Client: The target is bacterial beta-phosphoglucomutase: MSNSIFRTDIQKLFPELPIEGAIFDLDGVLTDTSELHYLAWKKLADEEMIDFSRKDNEALRGIPRRESLLLILKNKEVSEIQIQEMMARKNKNYVESISTLTSKDLLPGAQKLLESFKNGGIKIALGSASKNARSVINNLGIAHFFDAVADGESVVHQKPAPDLFLYAAKRIGVQPSKCVVFEDAAAGIDAAQAAGMWAIGIGPQTRFSTAHIICKNLRGLTLKKISFLLTRVSGT

The starting nanobody, numbered sequentially along its chain, is: QLQLVESGGGLVQAGGSMRLSCAASGTFSIYAMGWHRQAPGKQRELVAKILDDITAFDDSVKGRFTISRDNTKNTVYLQMNSLKVEDTAVYYCAAQLSYRSPRLYWGQGTQVTVSS

Backbone model:
Amino acid sequence: MSNSIFRTDIQKLFPELPIEGAIFDLDGVLTDTSELHYLAWKKLADEEMIDFSRKDNEALRGIPRRESLLLILKNKEVSEIQIQEMMARKNKNYVESISTLTSKDLLPGAQKLLESFKNGGIKIALGSASKNARSVINNLGIAHFFDAVADGESVVHQKPAPDLFLYAAKRIGVQPSKCVVFEDAAAGIDAAQAAGMWAIGIGPQTRFSTAHIICKNLRGLTLKKISFLLTRVSGT
Amino acid sequence: QLQLVESGGGLVQAGGSMRLSCAASGTFSIYAMGWHRQAPGKQRELVAKILDDITAFDDSVKGRFTISRDNTKNTVYLQMNSLKVEDTAVYYCAAQLSYRSPRLYWGQGTQVTVSS
Repeated sequence: MSNSIFRTDIQKLFPELPIEGAIFDLDGVLTDTSELHYLAWKKLADEEMIDFSRKDNEALRGIPRRESLLLILKNKEVSEIQIQEMMARKNKNYVESISTLTSKDLLPGAQKLLESFKNGGIKIALGSASKNARSVINNLGIAHFFDAVADGESVVHQKPAPDLFLYAAKRIGVQPSKCVVFEDAAAGIDAAQAAGMWAIGIGPQTRFSTAHIICKNLRGLTLKKISFLLTRVSGT
Repeated sequence: QLQLVESGGGLVQAGGSMRLSCAASGTFSIYAMGWHRQAPGKQRELVAKILDDITAFDDSVKGRFTISRDNTKNTVYLQMNSLKVEDTAVYYCAAQLSYRSPRLYWGQGTQVTVSS
């Protein structure tokens, strides 16, 4: 018989625990893979003898892979076959680079928060638009925390639609009203709200108009603090 | 004994801004601080609270209000922007001294009136 966390132990520590599930975005919350994407594009660009700087890479933020490649190519004429080969080569470079990730690439406080939730008996899911999400969490050494993974292949409608987070909640068997979502982007916070979930914004207060809780980062964040912050207190 | 003293209230036109302050006196270590409000004939309701640098907001004020804390002065601030007539209330500072003791300590309140 494995040791399990009993609800009685949680009730002693958190007698009115408002959540039973936690859903984490990957990029900007648990890790930052933007450098790996840049290096993968830079390698492609160097092989094609195209100038590509970090400043050029900033214009790619939020842009799909094909459109990103077209921006890198500028006026260079290439066939559709060449476009498909270049996208595949960039993805191969990126996939190879994620093999170099270790737990040192976790954002500060990420591992301790995951540990706090697991020790508190909270079901944990990943909710990432990335198709490479499973490889990333494996290399970061955190895959064992997740009871479910919702990734870029799990749903049709992307954030701010609620579909990804609703899928994740279903996979961990938790009602949306008992879930909390961790997100660094306004579209992800909107998705959590549309799903009827609690939303925690990671970043400056001015970025998040609809988040229930706003943190600069995950340092020092625990199940205890989240439970306190989600507990409503009537006057008197 | 812990005392909480609010300041900064008054009259402001709709769409305007106002900043409330609440200073905690004494040598107490304070776990969390926040603001509640009570409109005439209504229950006192949470507006915002802060624990360390983590902030939480009621749905009615999200995106319009911000809260901050100066640890060196044991003072909490509520910045209220884009004020609406519905924000008219007595605003109360609240403090909780420890996680394990849920008792809230209250200030005397400061009136905020938003005119159309």

Consultant: All structures and binding effects here are computed estimates, and none has been tested by experiment.

Client: Assess whether Asp52→Gly, in the binder's CDR2, damages binding.

Consultant: It does; predicted binding suffers badly. Asp52 forms a salt bridge with target Lys225, and with glycine the model cannot place the binder reliably. Losing the negative charge is a likely cause, though glycine may also loosen the loop. The starting design remains the parent, the best so far and the basis for the next step.

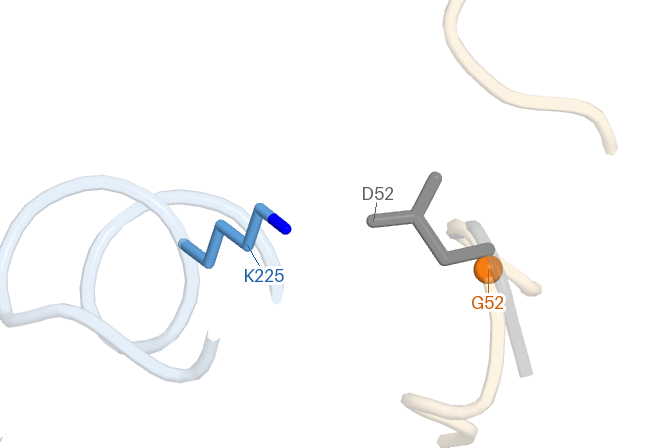
Asp52→Gly is overlaid on the parent's pose beside target Lys225, with the old side chain gray, the new residue orange and the target blue. These views use one predicted model apiece and draw its polar contacts as dashes; the description keeps to bonds found in a majority of the models.

Client: Assuming the CDR2 variant Phe57→Lys were built, would it beat the parent?

Consultant: Probably not; it is predicted to fall far short, so the parent stays. Phe57 rests against target Ile214 and shares a backbone hydrogen bond with target His212. The variant has no dependable pose. Lysine could make the same backbone bond, which suggests that the trouble is exchanging an aromatic ring for a flexible, charged chain.

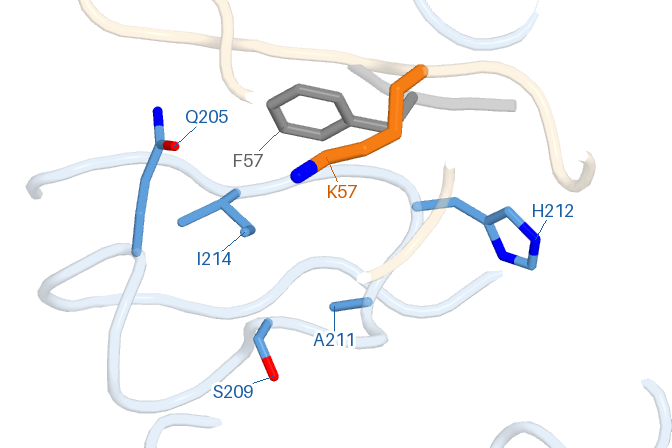
Phe57→Lys is shown with target Gln205, His212 and Ile214.

Client: Is Tyr31→Phe in CDR1 with Tyr99→Val in CDR3 better, worse or the same?

Consultant: About the same in predicted binding, and neither is kept. Phe31 meets target Phe228 as tyrosine does, so the hydroxyl seems dispensable. Tyr99 lies against target Phe14 and Lys224, which the shorter valine hardly reaches, yet the pair shows no clear cost.

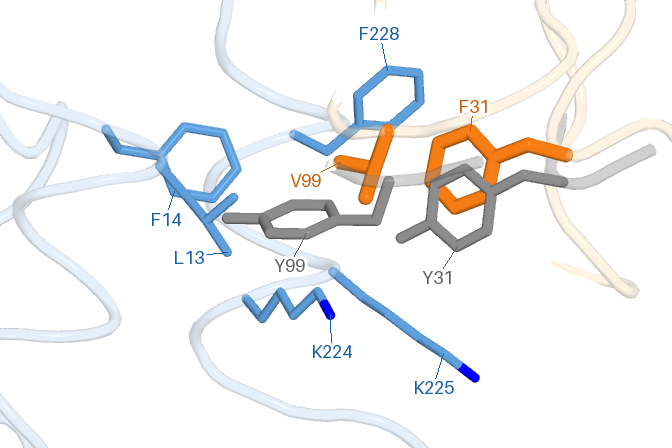
Tyr31→Phe and Tyr99→Val appear with target Phe14, Lys224 and Phe228.

Client: Would Tyr31→Trp make the binder better?

Consultant: Probably not; modeled binding looks unchanged, and the parent stands. Tryptophan keeps the contact with target Phe228, and binder Thr55 adds a hydrogen bond to the backbone of target Ile214. All three aromatic residues seem to serve similarly at position 31.

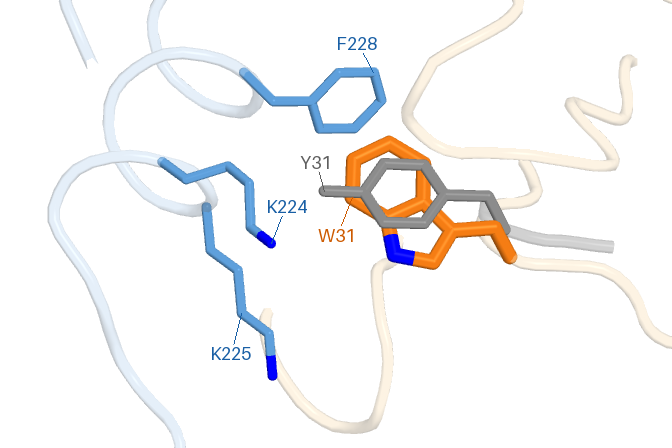
Tyr31→Trp is shown near target Lys224, Lys225 and Phe228.

Client: Assess whether Leu51→Arg in CDR2, together with Tyr99→Ala, damages binding.

Consultant: It does; predicted binding drops sharply, and both are discarded. Leu51 nestles against target Lys225, Phe228 and Leu229, a largely greasy patch with a positive charge that probably suits arginine poorly. Alanine also removes the ring touching target Phe14 and Lys224. No reliable pose emerges, and neither substitution can be blamed alone.

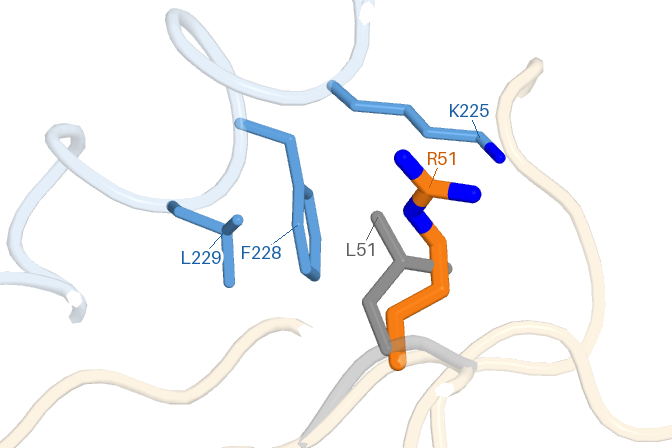
Leu51→Arg is overlaid on the parent's pose beside target Lys225, Phe228 and Leu229.

Client: If a variant with Phe57→Tyr and Tyr99→Phe were built, would it beat the parent?

Consultant: Most likely, yes; predicted binding improves, making this the new parent. Tyr57 keeps the backbone bond to target His212 and trades packing against target Ile214 for packing and a hydrogen bond with target Gln205, whose amide suits a hydroxyl. The less polar Phe99 adds target Leu13 to its contacts with Phe14 and Lys224. Binder Thr55 also gains a hydrogen bond to target Gln205, and binder Arg100 a salt bridge to target Asp9. Either substitution, or both, could account for the gain.

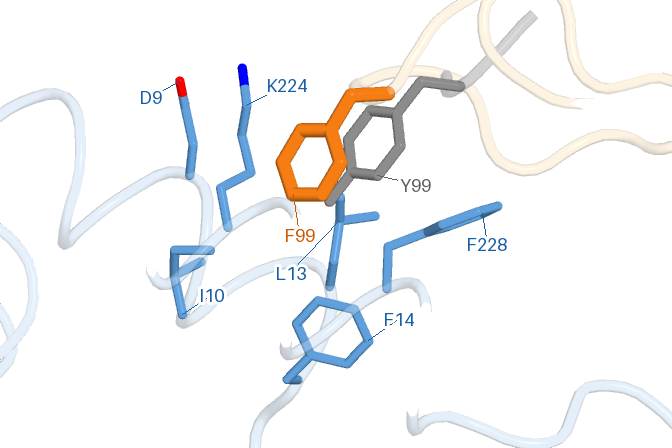
Tyr99→Phe appears with target Asp9, Leu13, Phe14 and Lys224.

Client: Is Tyr31→Phe with Ile54→Val in CDR2 better, worse or the same as this parent?

Consultant: Worse, by prediction, so neither carries forward. Phe31 still meets target Phe228, while Val54 keeps isoleucine's contacts with target Cys215 and Leu229 and adds Leu221. Binder Thr55 and Tyr57 gain contacts with target Ile214, and the Arg100 salt bridge disappears. These mixed changes don't clearly explain the decline.

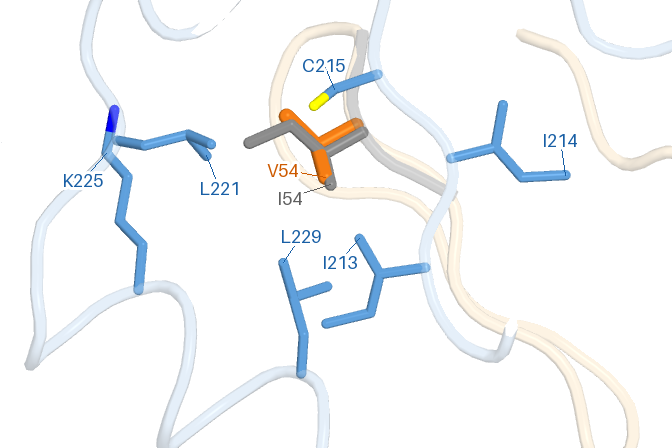
Ile54→Val is shown among target Cys215, Leu221 and Leu229.

Client: Would Ala56→Leu and Tyr57→Phe, both in CDR2, make the binder better?

Consultant: Probably not; modeled binding looks worse, and the parent stays. Ala56 sits against target Leu229, whereas leucine meets target Ile213. Phe57 keeps its backbone bond and touches target Gln205 and Ile214, but has no hydroxyl to bond with Gln205. Despite some gains elsewhere, binder Lys49 loses its packing against target Leu229 and its hydrogen bonds to the backbone of target Phe228 and Thr231. Leucine's bulk may disturb that fit, though this step doesn't isolate it.

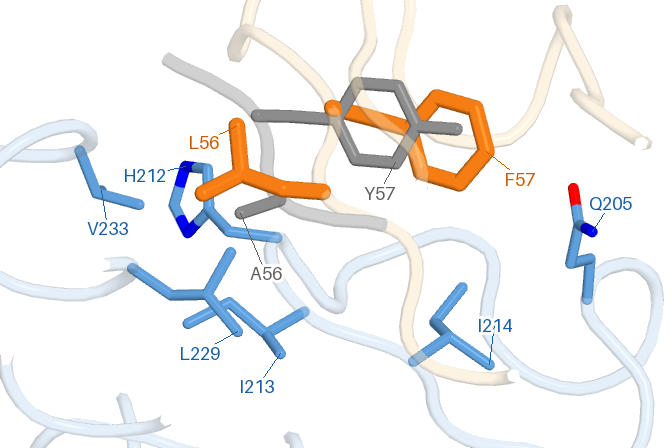
Ala56→Leu and Tyr57→Phe appear with target Gln205, Ile213, Ile214 and Leu229.

Client: Assess whether Lys49→Tyr in CDR2 with Pro102→Ser in CDR3 damages binding.

Consultant: It does; predicted binding suffers heavily, and both are dropped. Lys49 lies along target Phe228 and Leu229 and donates hydrogen bonds to the backbone of target Phe228 and Thr231. Tyrosine instead leans on target Arg232. Position 102 only grazes the target, at Leu13 before and Arg232 after. The binder shifts, losing hydrogen bonds to target His212 and Ser209. Lysine's loss is the likelier cause, although removing proline could also alter CDR3.

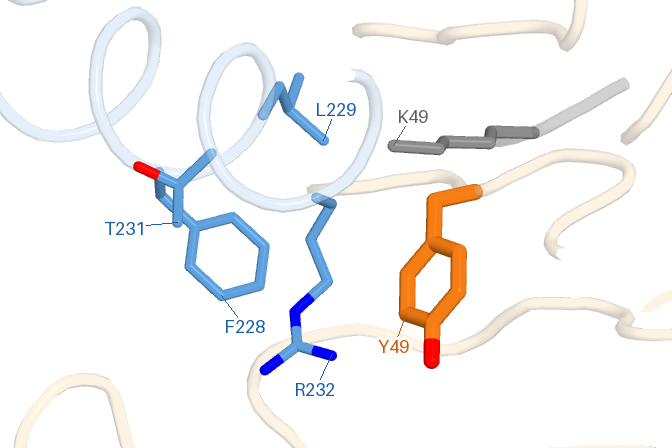
Lys49→Tyr is shown with target Phe228, Leu229, Thr231 and Arg232.

Client: Assuming Ile54→Tyr were combined with Arg100→Trp in CDR3, would that beat the parent?

Consultant: Probably not; it is expected to fall far short, so the parent holds. Ile54 has nonpolar partners in target Cys215 and Leu229, and Arg100 pairs with target Asp9. Tyrosine's hydroxyl may suit that nonpolar patch poorly, or tryptophan may crowd its neighbors, but the variant gives no trustworthy pose to settle it.

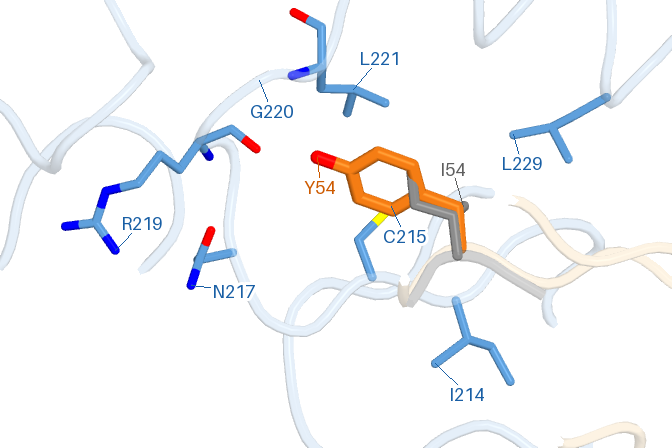
Ile54→Tyr is overlaid on the parent's pose near target Cys215, Leu221 and Leu229.

Client: Is Ile54→Trp with Phe99→Gln better, worse or the same?

Consultant: Much worse in the predictions, and neither is kept. Again the binder cannot be placed with confidence. Tryptophan's double ring may be too large beside target Cys215 and Leu229, while polar glutamine replaces a ring resting on target Leu13, Phe14 and Lys224. Their effects cannot be separated.

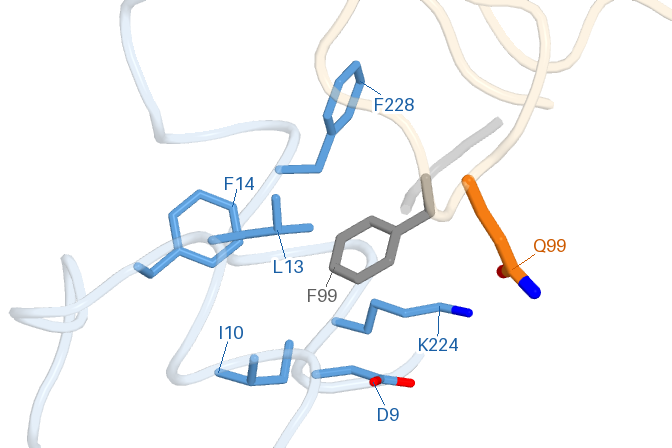
Phe99→Gln is overlaid on the parent's pose near target Leu13, Phe14 and Lys224.

Client: Would Thr55→Gly in CDR2 make the binder better?

Consultant: Probably not; computed binding looks worse, so threonine stays. Thr55 hydrogen-bonds to target Gln205 and pairs backbone to backbone with target Ile214, in a strand. Glycine makes no lasting contact. The binder moves, gaining contacts through Tyr31 but losing the salt bridge to target Lys225 and some packing against target Leu229. Threonine's branched side chain plausibly steadies the extended backbone needed for strand pairing.

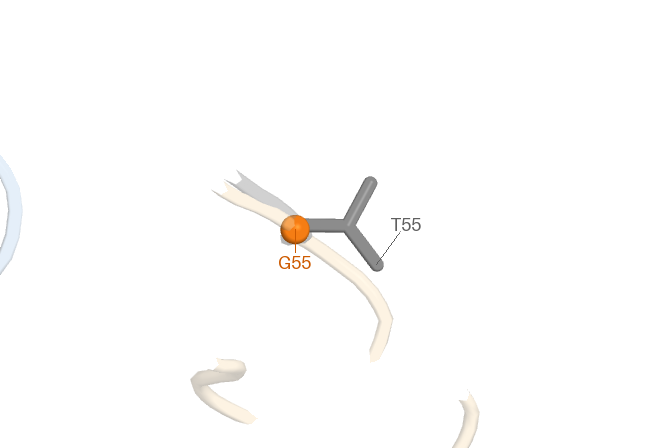
Thr55→Gly is shown with the parent overlaid on the new pose and no target residue near enough to draw.

Client: Assess whether Ala32→Ser in CDR1 with Asp52→Glu damages binding.

Consultant: It doesn't; predicted binding improves, and both join the parent. Ser32 touches target Phe228 as alanine does, and Glu52 preserves the salt bridge to target Lys225. Glutamate's longer reach might ease that pairing, but the unchanged contacts reveal neither the reason nor which substitution helps.

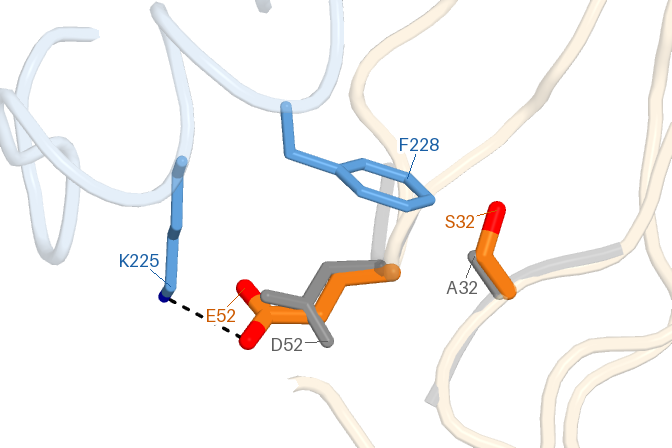
Ala32→Ser and Asp52→Glu appear beside target Lys225 and Phe228.

Client: If a variant with Ser32→Gln and Ile54→Glu were built, would it beat that parent?

Consultant: Probably not; it is predicted to fall far behind and is set aside. The binder adopts a different pose. Gln32 only brushes target Leu13 and Phe228, and position 54 leaves target Cys215 and Leu229 for Lys225 and Phe228. Burying a charge in the nonpolar patch is probably costly, and glutamine may be too long for serine's place.

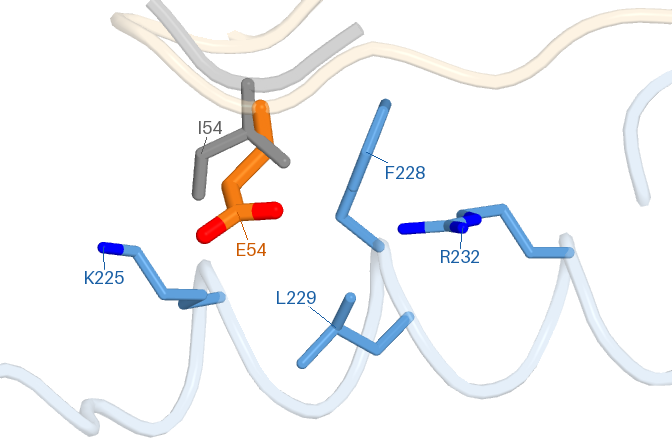
Ile54→Glu is shown with the parent overlaid on the new pose, near target Lys225, Phe228 and Leu229.

Client: Is Arg100→Asp better, worse or the same as the parent?

Consultant: Better, by prediction, and it becomes the parent. Arg100's salt bridge to target Asp9 is lost, and aspartate merely skims target Leu13, so the contacts don't explain the gain. One possibility is that a more negative binder suits a site bearing several lysines and an arginine.

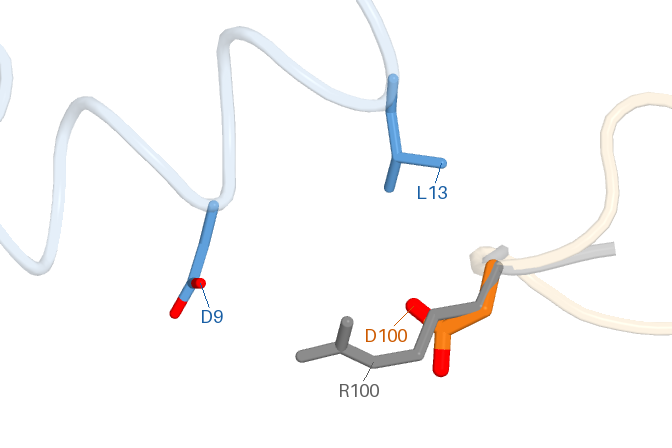
Arg100→Asp appears with target Asp9 and Leu13.

Client: Would Gln96→Ile in CDR3 make the binder better?

Consultant: Probably not; modeled binding looks far worse, so glutamine stays. Both residues lie against target Phe228, leaving no obvious explanation in the contacts. Isoleucine branches close to the backbone and lacks the amide, so shape or polarity may matter here.

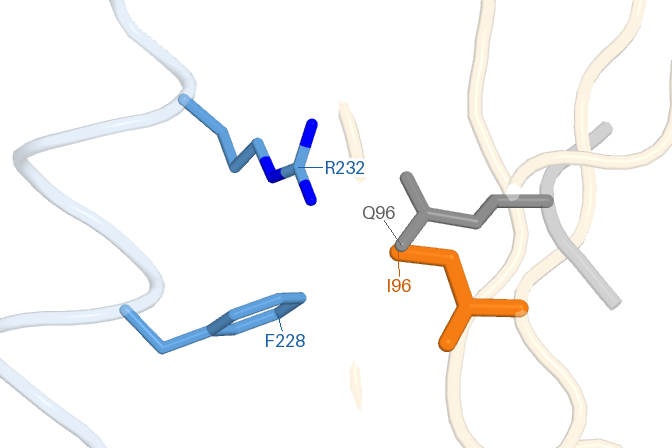
Gln96→Ile is shown beside target Phe228 and Arg232.

Client: Assess whether Ile54→Phe with Asp58→Thr, both in CDR2, damages binding.

Consultant: It doesn't; predicted binding is about level, and the parent is retained. Phe54 keeps target Cys215 and Leu229 and also reaches Gly220 and Leu221. Thr58 gives up aspartate's salt bridge to target Arg232 and scarcely touches it. Other contacts come and go. Broader nonpolar packing may offset the lost bridge, or both substitutions may be nearly neutral.

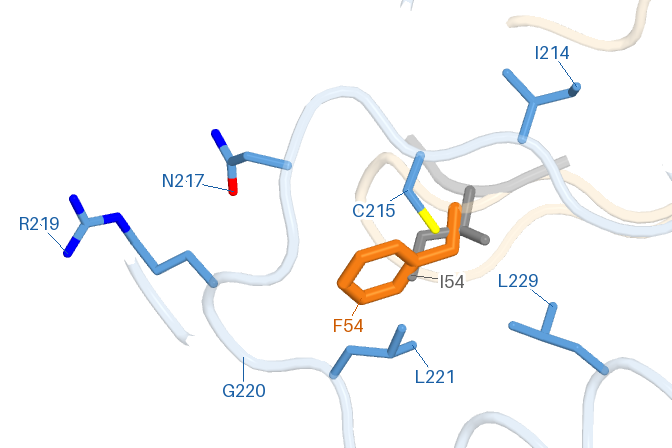
Ile54→Phe appears among target Cys215, Gly220, Leu221 and Leu229.

Client: Which design is best overall?

Consultant: The one carrying Ala32→Ser, Asp52→Glu, Phe57→Tyr, Tyr99→Phe and Arg100→Asp. Its interface is confidently modeled, and it is predicted to bind far better than the start: QLQLVESGGGLVQAGGSMRLSCAASGTFSIYSMGWHRQAPGKQRELVAKILEDITAYDDSVKGRFTISRDNTKNTVYLQMNSLKVEDTAVYYCAAQLSFDSPRLYWGQGTQVTVSS

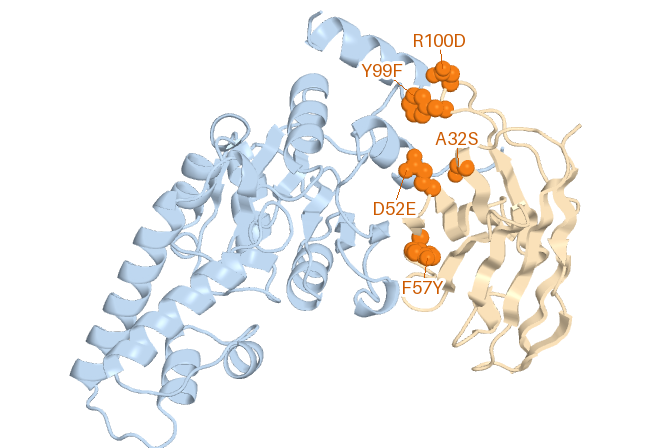
The final complex shows the target in pale blue and the binder in pale orange, with side chains that differ from the start as orange spheres.

Client: What does this target want from a binder?

Consultant: The predictions favor an interface carried mainly by CDR2. Binder Thr55 and Tyr57 pair with the target's backbone at Ile214 and His212, and both hydrogen-bond to its Gln205. Around target Leu229, the favored binder residues are nonpolar: Leu51, a small Ala56, and isoleucine or perhaps phenylalanine at 54. Lys49 supplies hydrogen bonds to the target's backbone, and an acid at 52 matches target Lys225.

Target Phe228 is best met by an aromatic residue at binder position 31, a small one at 32 and glutamine at 96. Binder Phe99 covers target Leu13, Phe14 and Lys224, while position 100 does better with aspartate than arginine, despite the lost salt bridge.

The predictions argue against glycine at 52 or 55, lysine at 57 and isoleucine at 96, each tried alone. With less certainty, because they come from paired substitutions, they also disfavor tyrosine at 49, arginine at 51, leucine at 56, glutamine at 32 or 99, and valine, glutamate, tyrosine or tryptophan at 54.